# Shaping a minibinder against a ricin B lectin domain

The target is a ricin B lectin domain-containing protein from Actinomycetes, possibly just one domain of it.

Target sequence: MESWYPQQAAVRIVNRNSGLELGVAGASPDFGGAVVQQSADSSVNHQWQLVAAENGYYKIFNRNSGLVLGINGASTAAGATALQWGDTLTADHLWRVVDAGGGYRKLVNKNSGLVLGVKDGSKTSGAATLQWNDTGTLDHQWSLVQVG

The site considered here spans strands bearing K59, F61, G66, L67 and W85, and loops including P29–F31, R63–S65 and D87–T90. The binder is a helical protein of 76 residues.

Starting binder: MMSFEALLRILLEIIREARRGNRKGVERLYRELRSEFSREDVFEISILLSELITAPDLSDEEAVKRIREFLRRLLQ

Co-folded model of the target and the binder:
């Protein structure tokens, strides 16, 4: 199986709890740009490409920056924030997409085993995302909506 | 714009530093690369680099071959 398909469509990643889209604060093109939930728009900053990697894991590229979704400091701690970074040989850039029912998914970080969620279960645009223990709450669940 | 060979060298250096886990070195090299290309080109380059950085059995010779092929297509 090829590790990457050039015609794979991008997705919007929509939080089940808030209805807000995963994006990078300020549409930053830089390493360390904070990954947050934001009000929907049509920008490439809210578009992500899942690229198959080893053993059923994916890298998740931001179309604006070309950087991958990762975890600050490659931390394994619950509460460590999500950011974009240049891809390195670290497991925090690898995510498993797990069925959560109802057409929703959990994004499980290979490095920590934790799920991507929204700080404090916030419904606010701009709220930080982080990895957390899977508590079954809706803010840990996401819809991957194909762009175009 | 940098020469073809200079771009090839920078891309190979990014791969090398990324495999070593040198996050700051990768950041500096990527910033230099980013000044040379459009956003869409940087995105395509980033996808290729990620594949090469994490390919466990990819030889140096094959990496060079793939980068040269990609750059020829991109710079046409």
């Amino acid at each position: 199986m090829e590790s990457w398909y050039p015609q794979q469509a991008a997705v919007r990643i929509v939080n089940r709890n808030s209805g807000l889209e995963l994006g990078v604060a300020g549409a930053s093109p830089d390493f360390g740009g904070a990954v947050v939930q934001q009000s929907a728009d049509s920008s490439v900053n809210h578009q992500w490409q899942l690229v198959a990697a080893e053993n059923g894991y994916y890298k998740i590229f931001n179309r604006n920056s070309g950087l991958v979704l990762g975890i600050n400091g490659a931390s394994t701690a619950a509460g460590a924030t999500a950011l974009q970074w240049g891809d390195t040989l670290t497991a925090d850039h690898l995510w498993r997409v797990v069925d959560a029912g109802g057409g929703y998914r959990k994004l499980v970080n290979k490095n920590s085993g934790l799920v991507l969620g929204v700080k404090d279960g916030s419904k606010t645009s701009g709220a930080a995302t982080l990895q957390w223990n899977d508590t079954g709450t809706l803010d840990h669940q996401w819809s991957l909506v194909q762009v175009g | 714009m940098m020469s073809f060979e200079a771009l090839l060298r920078i891309l190979l250096e990014i791969i090398r530093e990324a495999r070593r886990g040198n996050r700051k070195g990768v950041e500096r090299l990527y910033r230099e690369l980013r000044s040379e290309f459009s956003r869409e080109d940087v995105f395509e380059i980033s996808i290729l680099l990620s594949e090469l950085i994490t390919a466990p059995d990819l030889s140096d010779e094959e990496a060079v071959k793939r980068i040269r092929e990609f750059l020829r297509r991109l710079l046409q």

All structures and binding effects here are computed, not measured. Each design is compared with the parent sequence, the best so far, and residues are the binder's unless assigned to the target.

## 1. R31→Y

The starting binder has no reliable placement on the target, so its contacts are unknown. What does an aromatic ring in helix 2 do? Predicted binding is about the same, and the placement stays uncertain. The parent sequence stands.

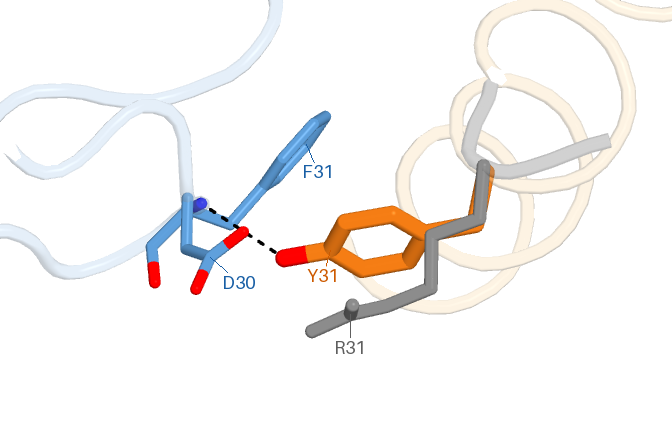
R31→Y near target D30 and F31, with the old side chain gray, the new one orange and target residues blue. Here and below, any dashes link polar atoms that lie close in one sampled model; only those that persist from model to model count as bonds in the text.

## 2. M1→S

Does the N-terminal methionine, also without known contacts, matter? The predicted effect is neutral. Serine finds no lasting partner and is not kept.

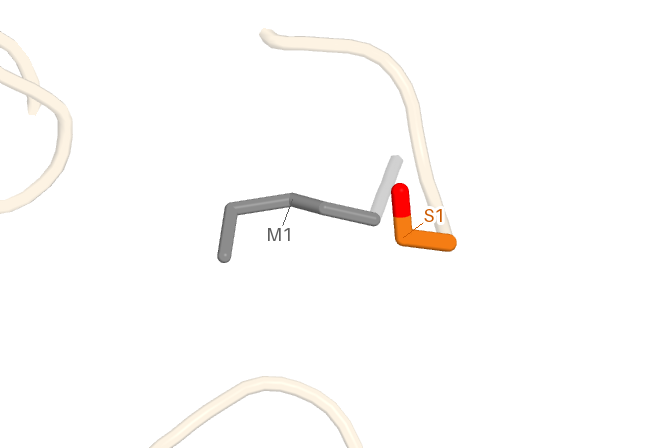
M1→S, with no target residue close enough to draw.

## 3. R23→D

What about reversing a charge in helix 2, still with no known contacts? The design greatly outperforms in silico and becomes the parent sequence. D23 lies against target W85 and hydrogen-bonds to it, plausibly because a short carboxylate suits the indole NH.

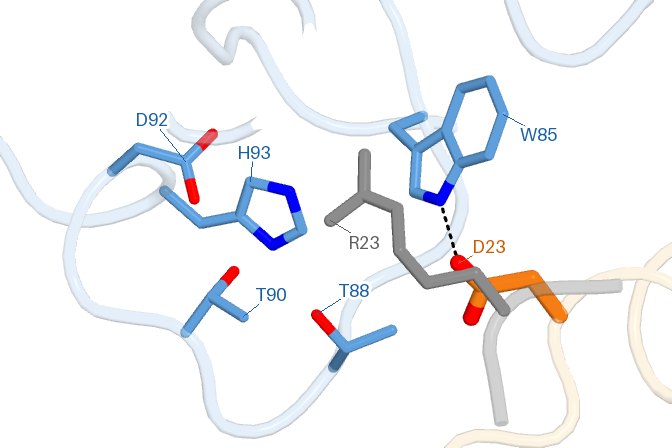
R23→D with target W85, T88, T90, D92 and H93.

## 4. S50→A

In helix 3, S50 hydrogen-bonds to target K59 and D87 and touches target F61. What happens without its hydroxyl? Predicted binding is much weaker, so serine stays. Alanine retains only the F61 contact, suggesting that the polar bonds matter.

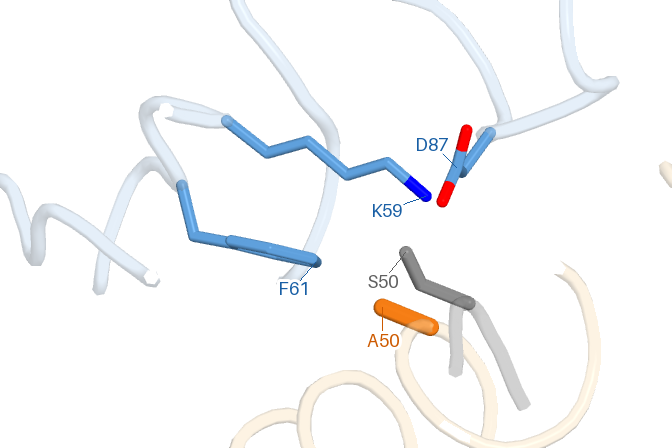
S50→A with target K59, F61 and D87.

## 5. D23→T/R39→K/R66→K

D23 bonds to target W85, R39 in helix 3 touches target V44 and bonds to N64, and R66 in helix 4 has no regular partner. How do these replacements fare? The predicted effect is strongly negative, and none is kept.

T23 touches target F31 and W85 without the hydrogen bond, while K39 holds only the bond to target N64. The loss at position 23 is a likely cause, though it is not isolated.

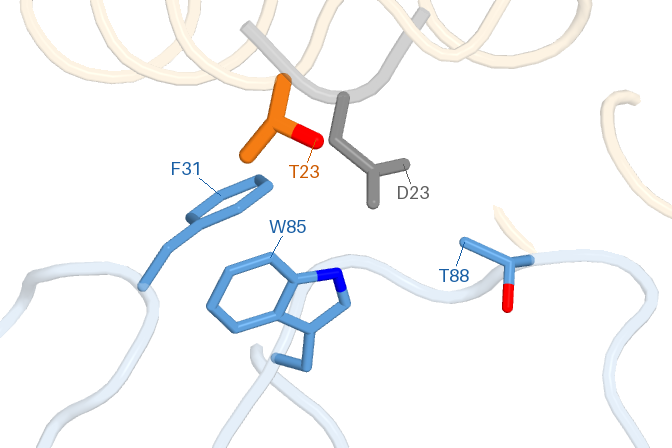
D23→T with target F31, W85 and T88.

## 6. R34→Y/F43→R/I47→R

R34 in helix 2 bonds to the backbone of target P29 and forms a salt bridge with target D30. In helix 3, F43 rests on target Q49, N62 and R63, and I47 on target F61. What comes of rearranging charge and hydrophobicity here?

The design underperforms badly in silico and is discarded. Its placement becomes unreliable, perhaps because a salt bridge and hydrophobic packing go together.

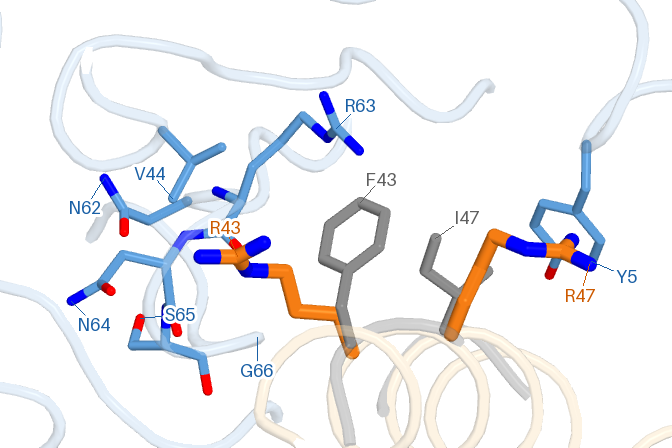
F43→R/I47→R laid onto the earlier design's pose, with target residues including V44 and N62–G66.

## 7. G21→I/T54→D

G21, in a loop, has no consistent contact, while T54 in helix 3 bonds to target K59 and touches target L89. What do added bulk and charge bring? Predicted binding is stronger, and both changes are carried forward.

I21 settles against target L89 and T90, and D54 forms a salt bridge with target K59. A18, R19 and S46 gain contacts, while S50 loses target D87 and its backbone bond to K59. Either the hydrophobic cover or the charge pairing could explain the gain.

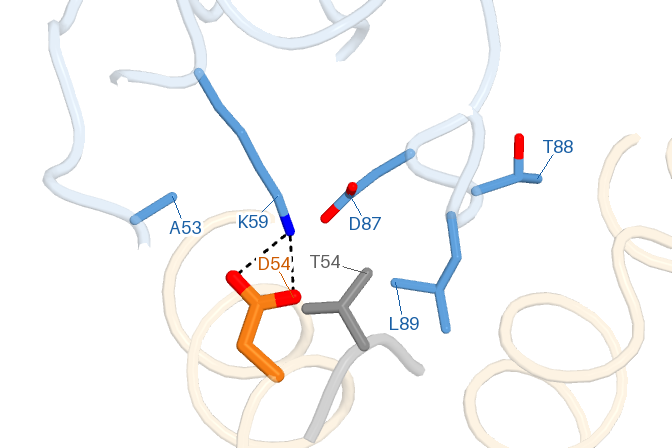
T54→D with target A53, K59 and D87–L89.

## 8. R19→V/F43→M/S46→L

R19 in helix 1 leans on target L89, and F43 on target Q49, N62 and R63. S46 touches target F61 and bonds to the backbone of target G66. Do nonpolar replacements suit these positions?

Predicted binding is far weaker, so the parent sequence holds. No dependable placement remains. Leucine cannot make serine's side-chain hydrogen bond, but any of the changes may contribute.

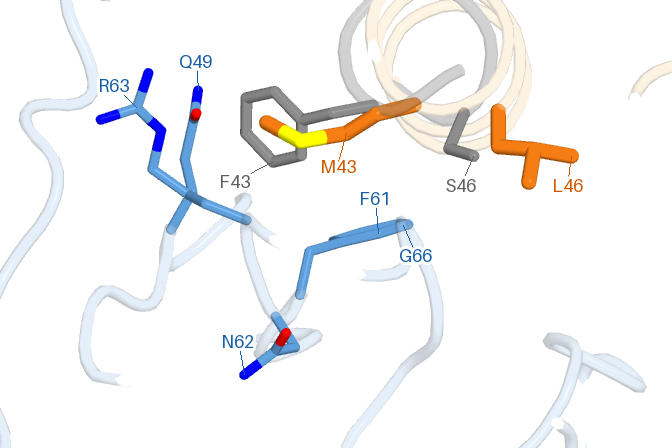
F43→M/S46→L with target Q49, F61, N62, R63 and G66.

## 9. I15→V/R31→K/R39→S

Neither I15 in helix 1 nor R31 regularly meets the target, while R39 touches target V44 and N64. What follows from shortening all three? The predicted effect is positive, giving a new parent sequence.

V15 and K31 stay out of contact, and S39 only grazes target R63 and N64. I53 reaches target D87, while F43 loses target N62. These contacts do not clearly explain the gain.

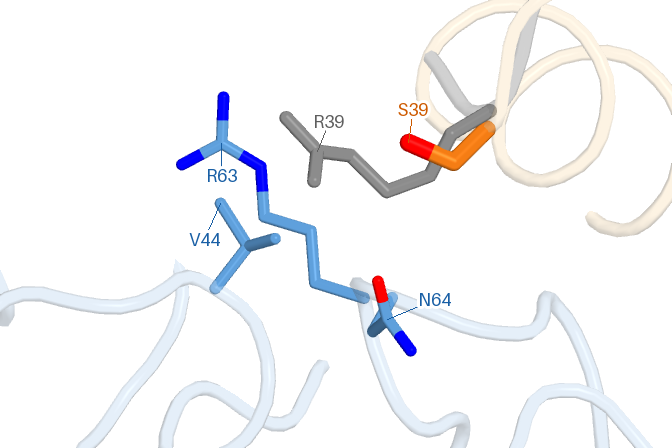
R39→S with target V44, R63 and N64.

## 10. R20→K

R20 in helix 1 has no stable partner on the target. Does the kind of positive side chain matter? The design ties in silico and is not adopted. Lysine is equally unengaged.

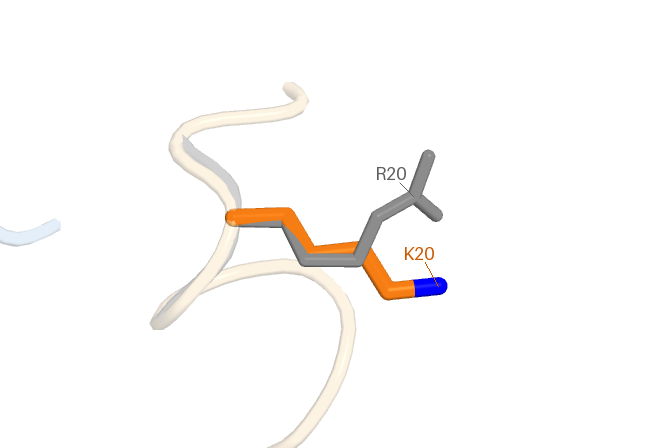
R20→K, with no target residue in drawing range.

## 11. I67→L

What does moving a side-chain branch do at I67, off the interface in helix 4? Predicted binding is essentially unchanged, so isoleucine stays. Leucine makes no contact either, though F43 regains target N62.

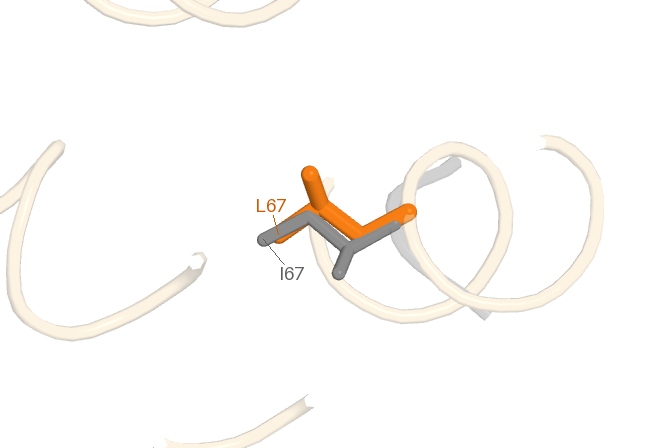
I67→L, with no target residue near enough to show.

## 12. A18→S

A18 in helix 1 sits against target T88. What does a hydroxyl add? The predicted effect is negligible, and alanine remains. Serine keeps that contact and bonds to the backbone of target D87, while F43 regains target N62. The new bond may merely repay the cost of shedding water.

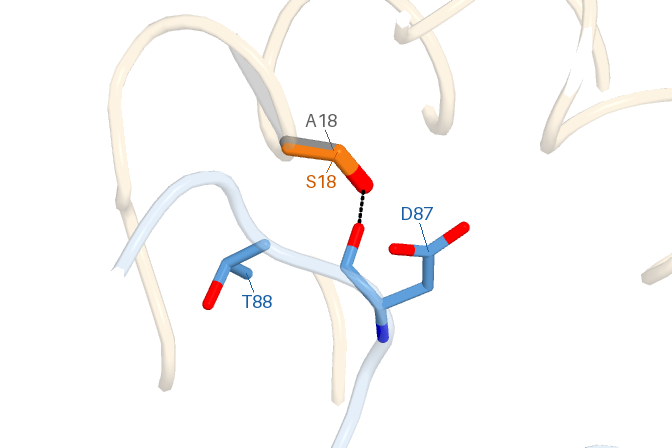
A18→S with target D87 and T88.

## 13. R19→G/Y30→F/S46→T

R19 touches target L89, Y30 in helix 2 lies across target F31 and L67, and S46 bonds to target G66. How does this combination fare? It falls far behind in silico and is dropped.

The binder no longer docks convincingly. Glycine may loosen helix 1, Y30's hydroxyl may be missed, or threonine may crowd the target; this design cannot separate them.

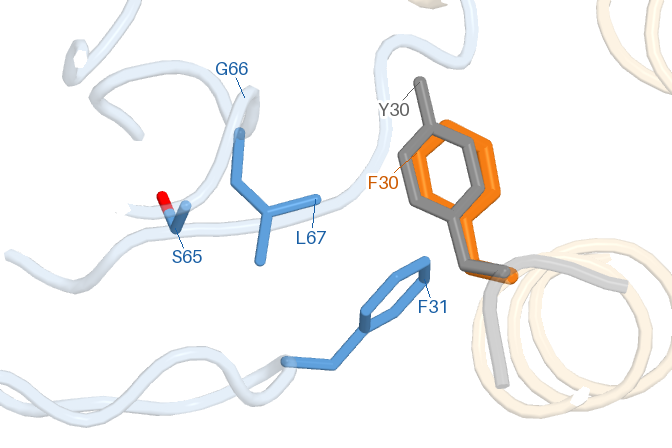
Y30→F with target F31 and S65–L67.

## 14. A18→E

Back at A18, against target T88, what does a longer, charged side chain do? Predicted binding is much weaker, and the change is rejected. Glutamate touches target D87 and T88 and bonds to both backbones. Since serine is tolerated, the likely problem is bulk or negative charge beside target D87.

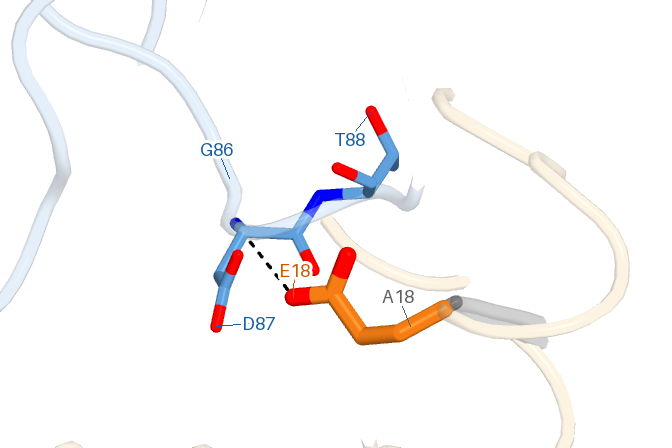
A18→E with target G86, D87 and T88.

## 15. Y30→P

Y30 covers target F31 and L67. What does proline make of this spot? The predicted effect is sharply negative, so tyrosine stays.

P30 loses those contacts and the binder shifts: A18, R19 and I21 leave target T88 and L89, while K24, R28 and R34 find new partners. Proline removes the aromatic surface and probably distorts helix 2.

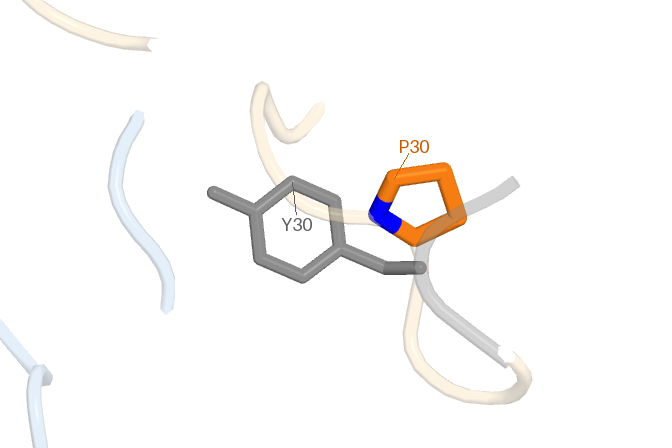
Y30→P, with the old binder laid onto the new pose and no target residue close enough to draw.

## 16. D23→E

D23 bonds to target W85. Does length matter when charge is conserved? The design underperforms in silico, and aspartate is retained. Glutamate makes the same contacts, so these do not explain the drop; its extra flexibility or a poorer fit might.

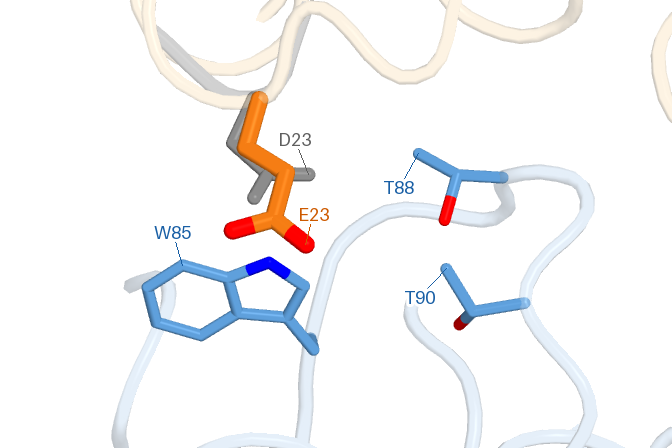
D23→E with target W85, T88 and T90.

## 17. S46→D

S46 touches target F61 and bonds to the backbone of target G66. How does a carboxylate compare? Predicted binding is far weaker, and serine stays. The placement becomes uncertain. A snug pocket needing a small hydrogen-bond donor would fit this result and the earlier designs containing leucine or threonine.

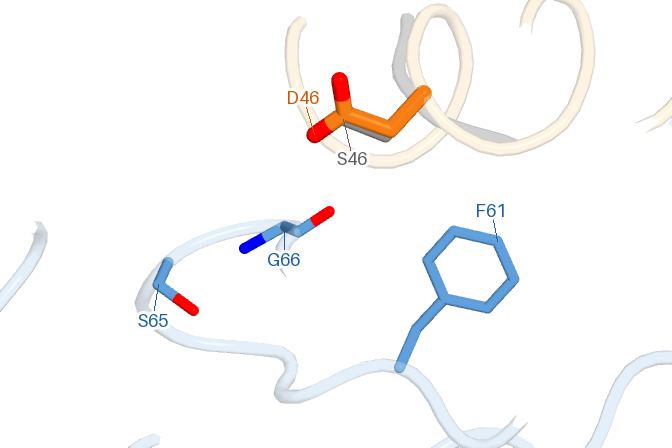
S46→D with target F61, S65 and G66.

## 18. Y30→I

What if an aliphatic side chain replaces Y30 over target F31 and L67? The predicted effect is negative, though milder than with proline, and the parent sequence stands. Isoleucine keeps target F31 but misses L67, while F43 regains target N62. Tyrosine's reach probably lets it span the patch.

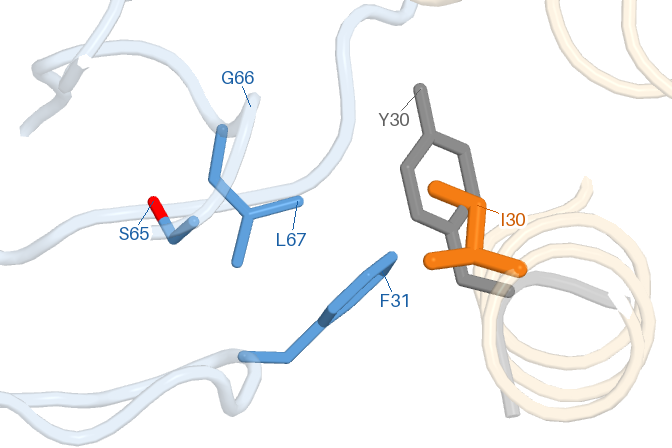
Y30→I with target F31 and S65–L67.

## 19. L48→A

L48 in helix 3 has no persistent contact with the target. What does trimming it do? The design outperforms in silico and is kept. Alanine makes no contact either, but F43 regains target N62 and S50 recovers its backbone bond to target K59. Helix 3 may seat slightly differently.

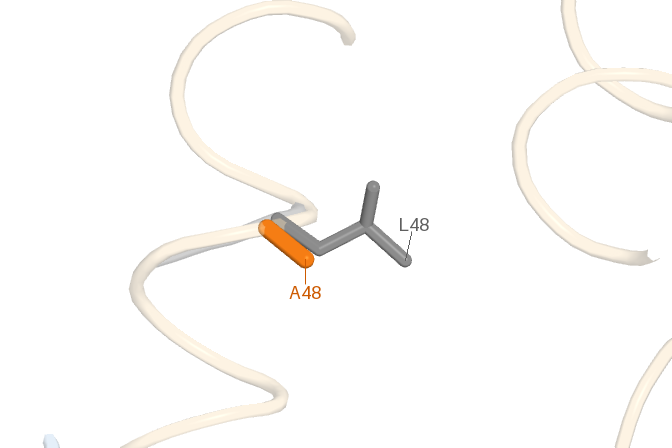
L48→A, with no target residue close enough to draw.

## What this target wants

The best design carries I15→V/G21→I/R23→D/R31→K/R39→S/L48→A/T54→D. Its modelled interface is confident, and its predicted binding is far stronger than the starting binder's.

Final binder: MMSFEALLRILLEIVREARRINDKGVERLYKELRSEFSSEDVFEISIALSELIDAPDLSDEEAVKRIREFLRRLLQ

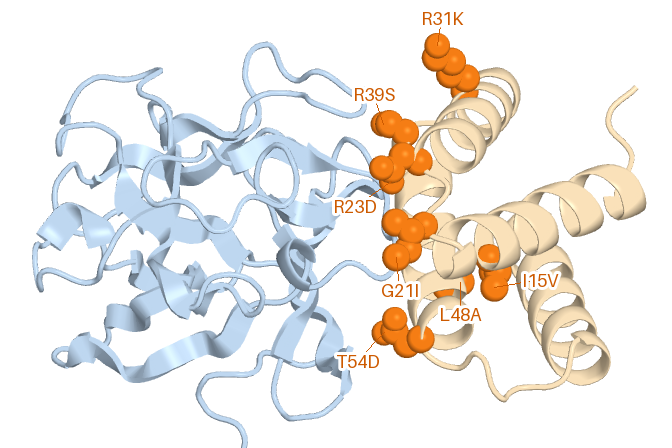
The final complex, with the target pale blue, the binder pale orange and side chains that differ from the start as orange spheres.

The predictions favor short polar side chains in precise places: aspartate at 23 for target W85, serine at 46 for the backbone of target G66, and serine at 50 for target K59. They also favor tyrosine at 30, spanning target F31 and L67, and a small residue at 18 against target T88.

Other supports were changed only in combination, so their individual value is less certain. R19 and I21 cover target L89, F43 lies over target Q49, N62 and R63, and I47 meets target F61. R34 and D54 pair with opposite charges on target D30 and K59.

The predictions argue against glutamate at 18 or 23, proline or isoleucine at 30, aspartate at 46 and alanine at 50. Extra hydrogen bonds alone are no guarantee of stronger predicted binding, while trimming a side chain off the interface, as at 48, can help.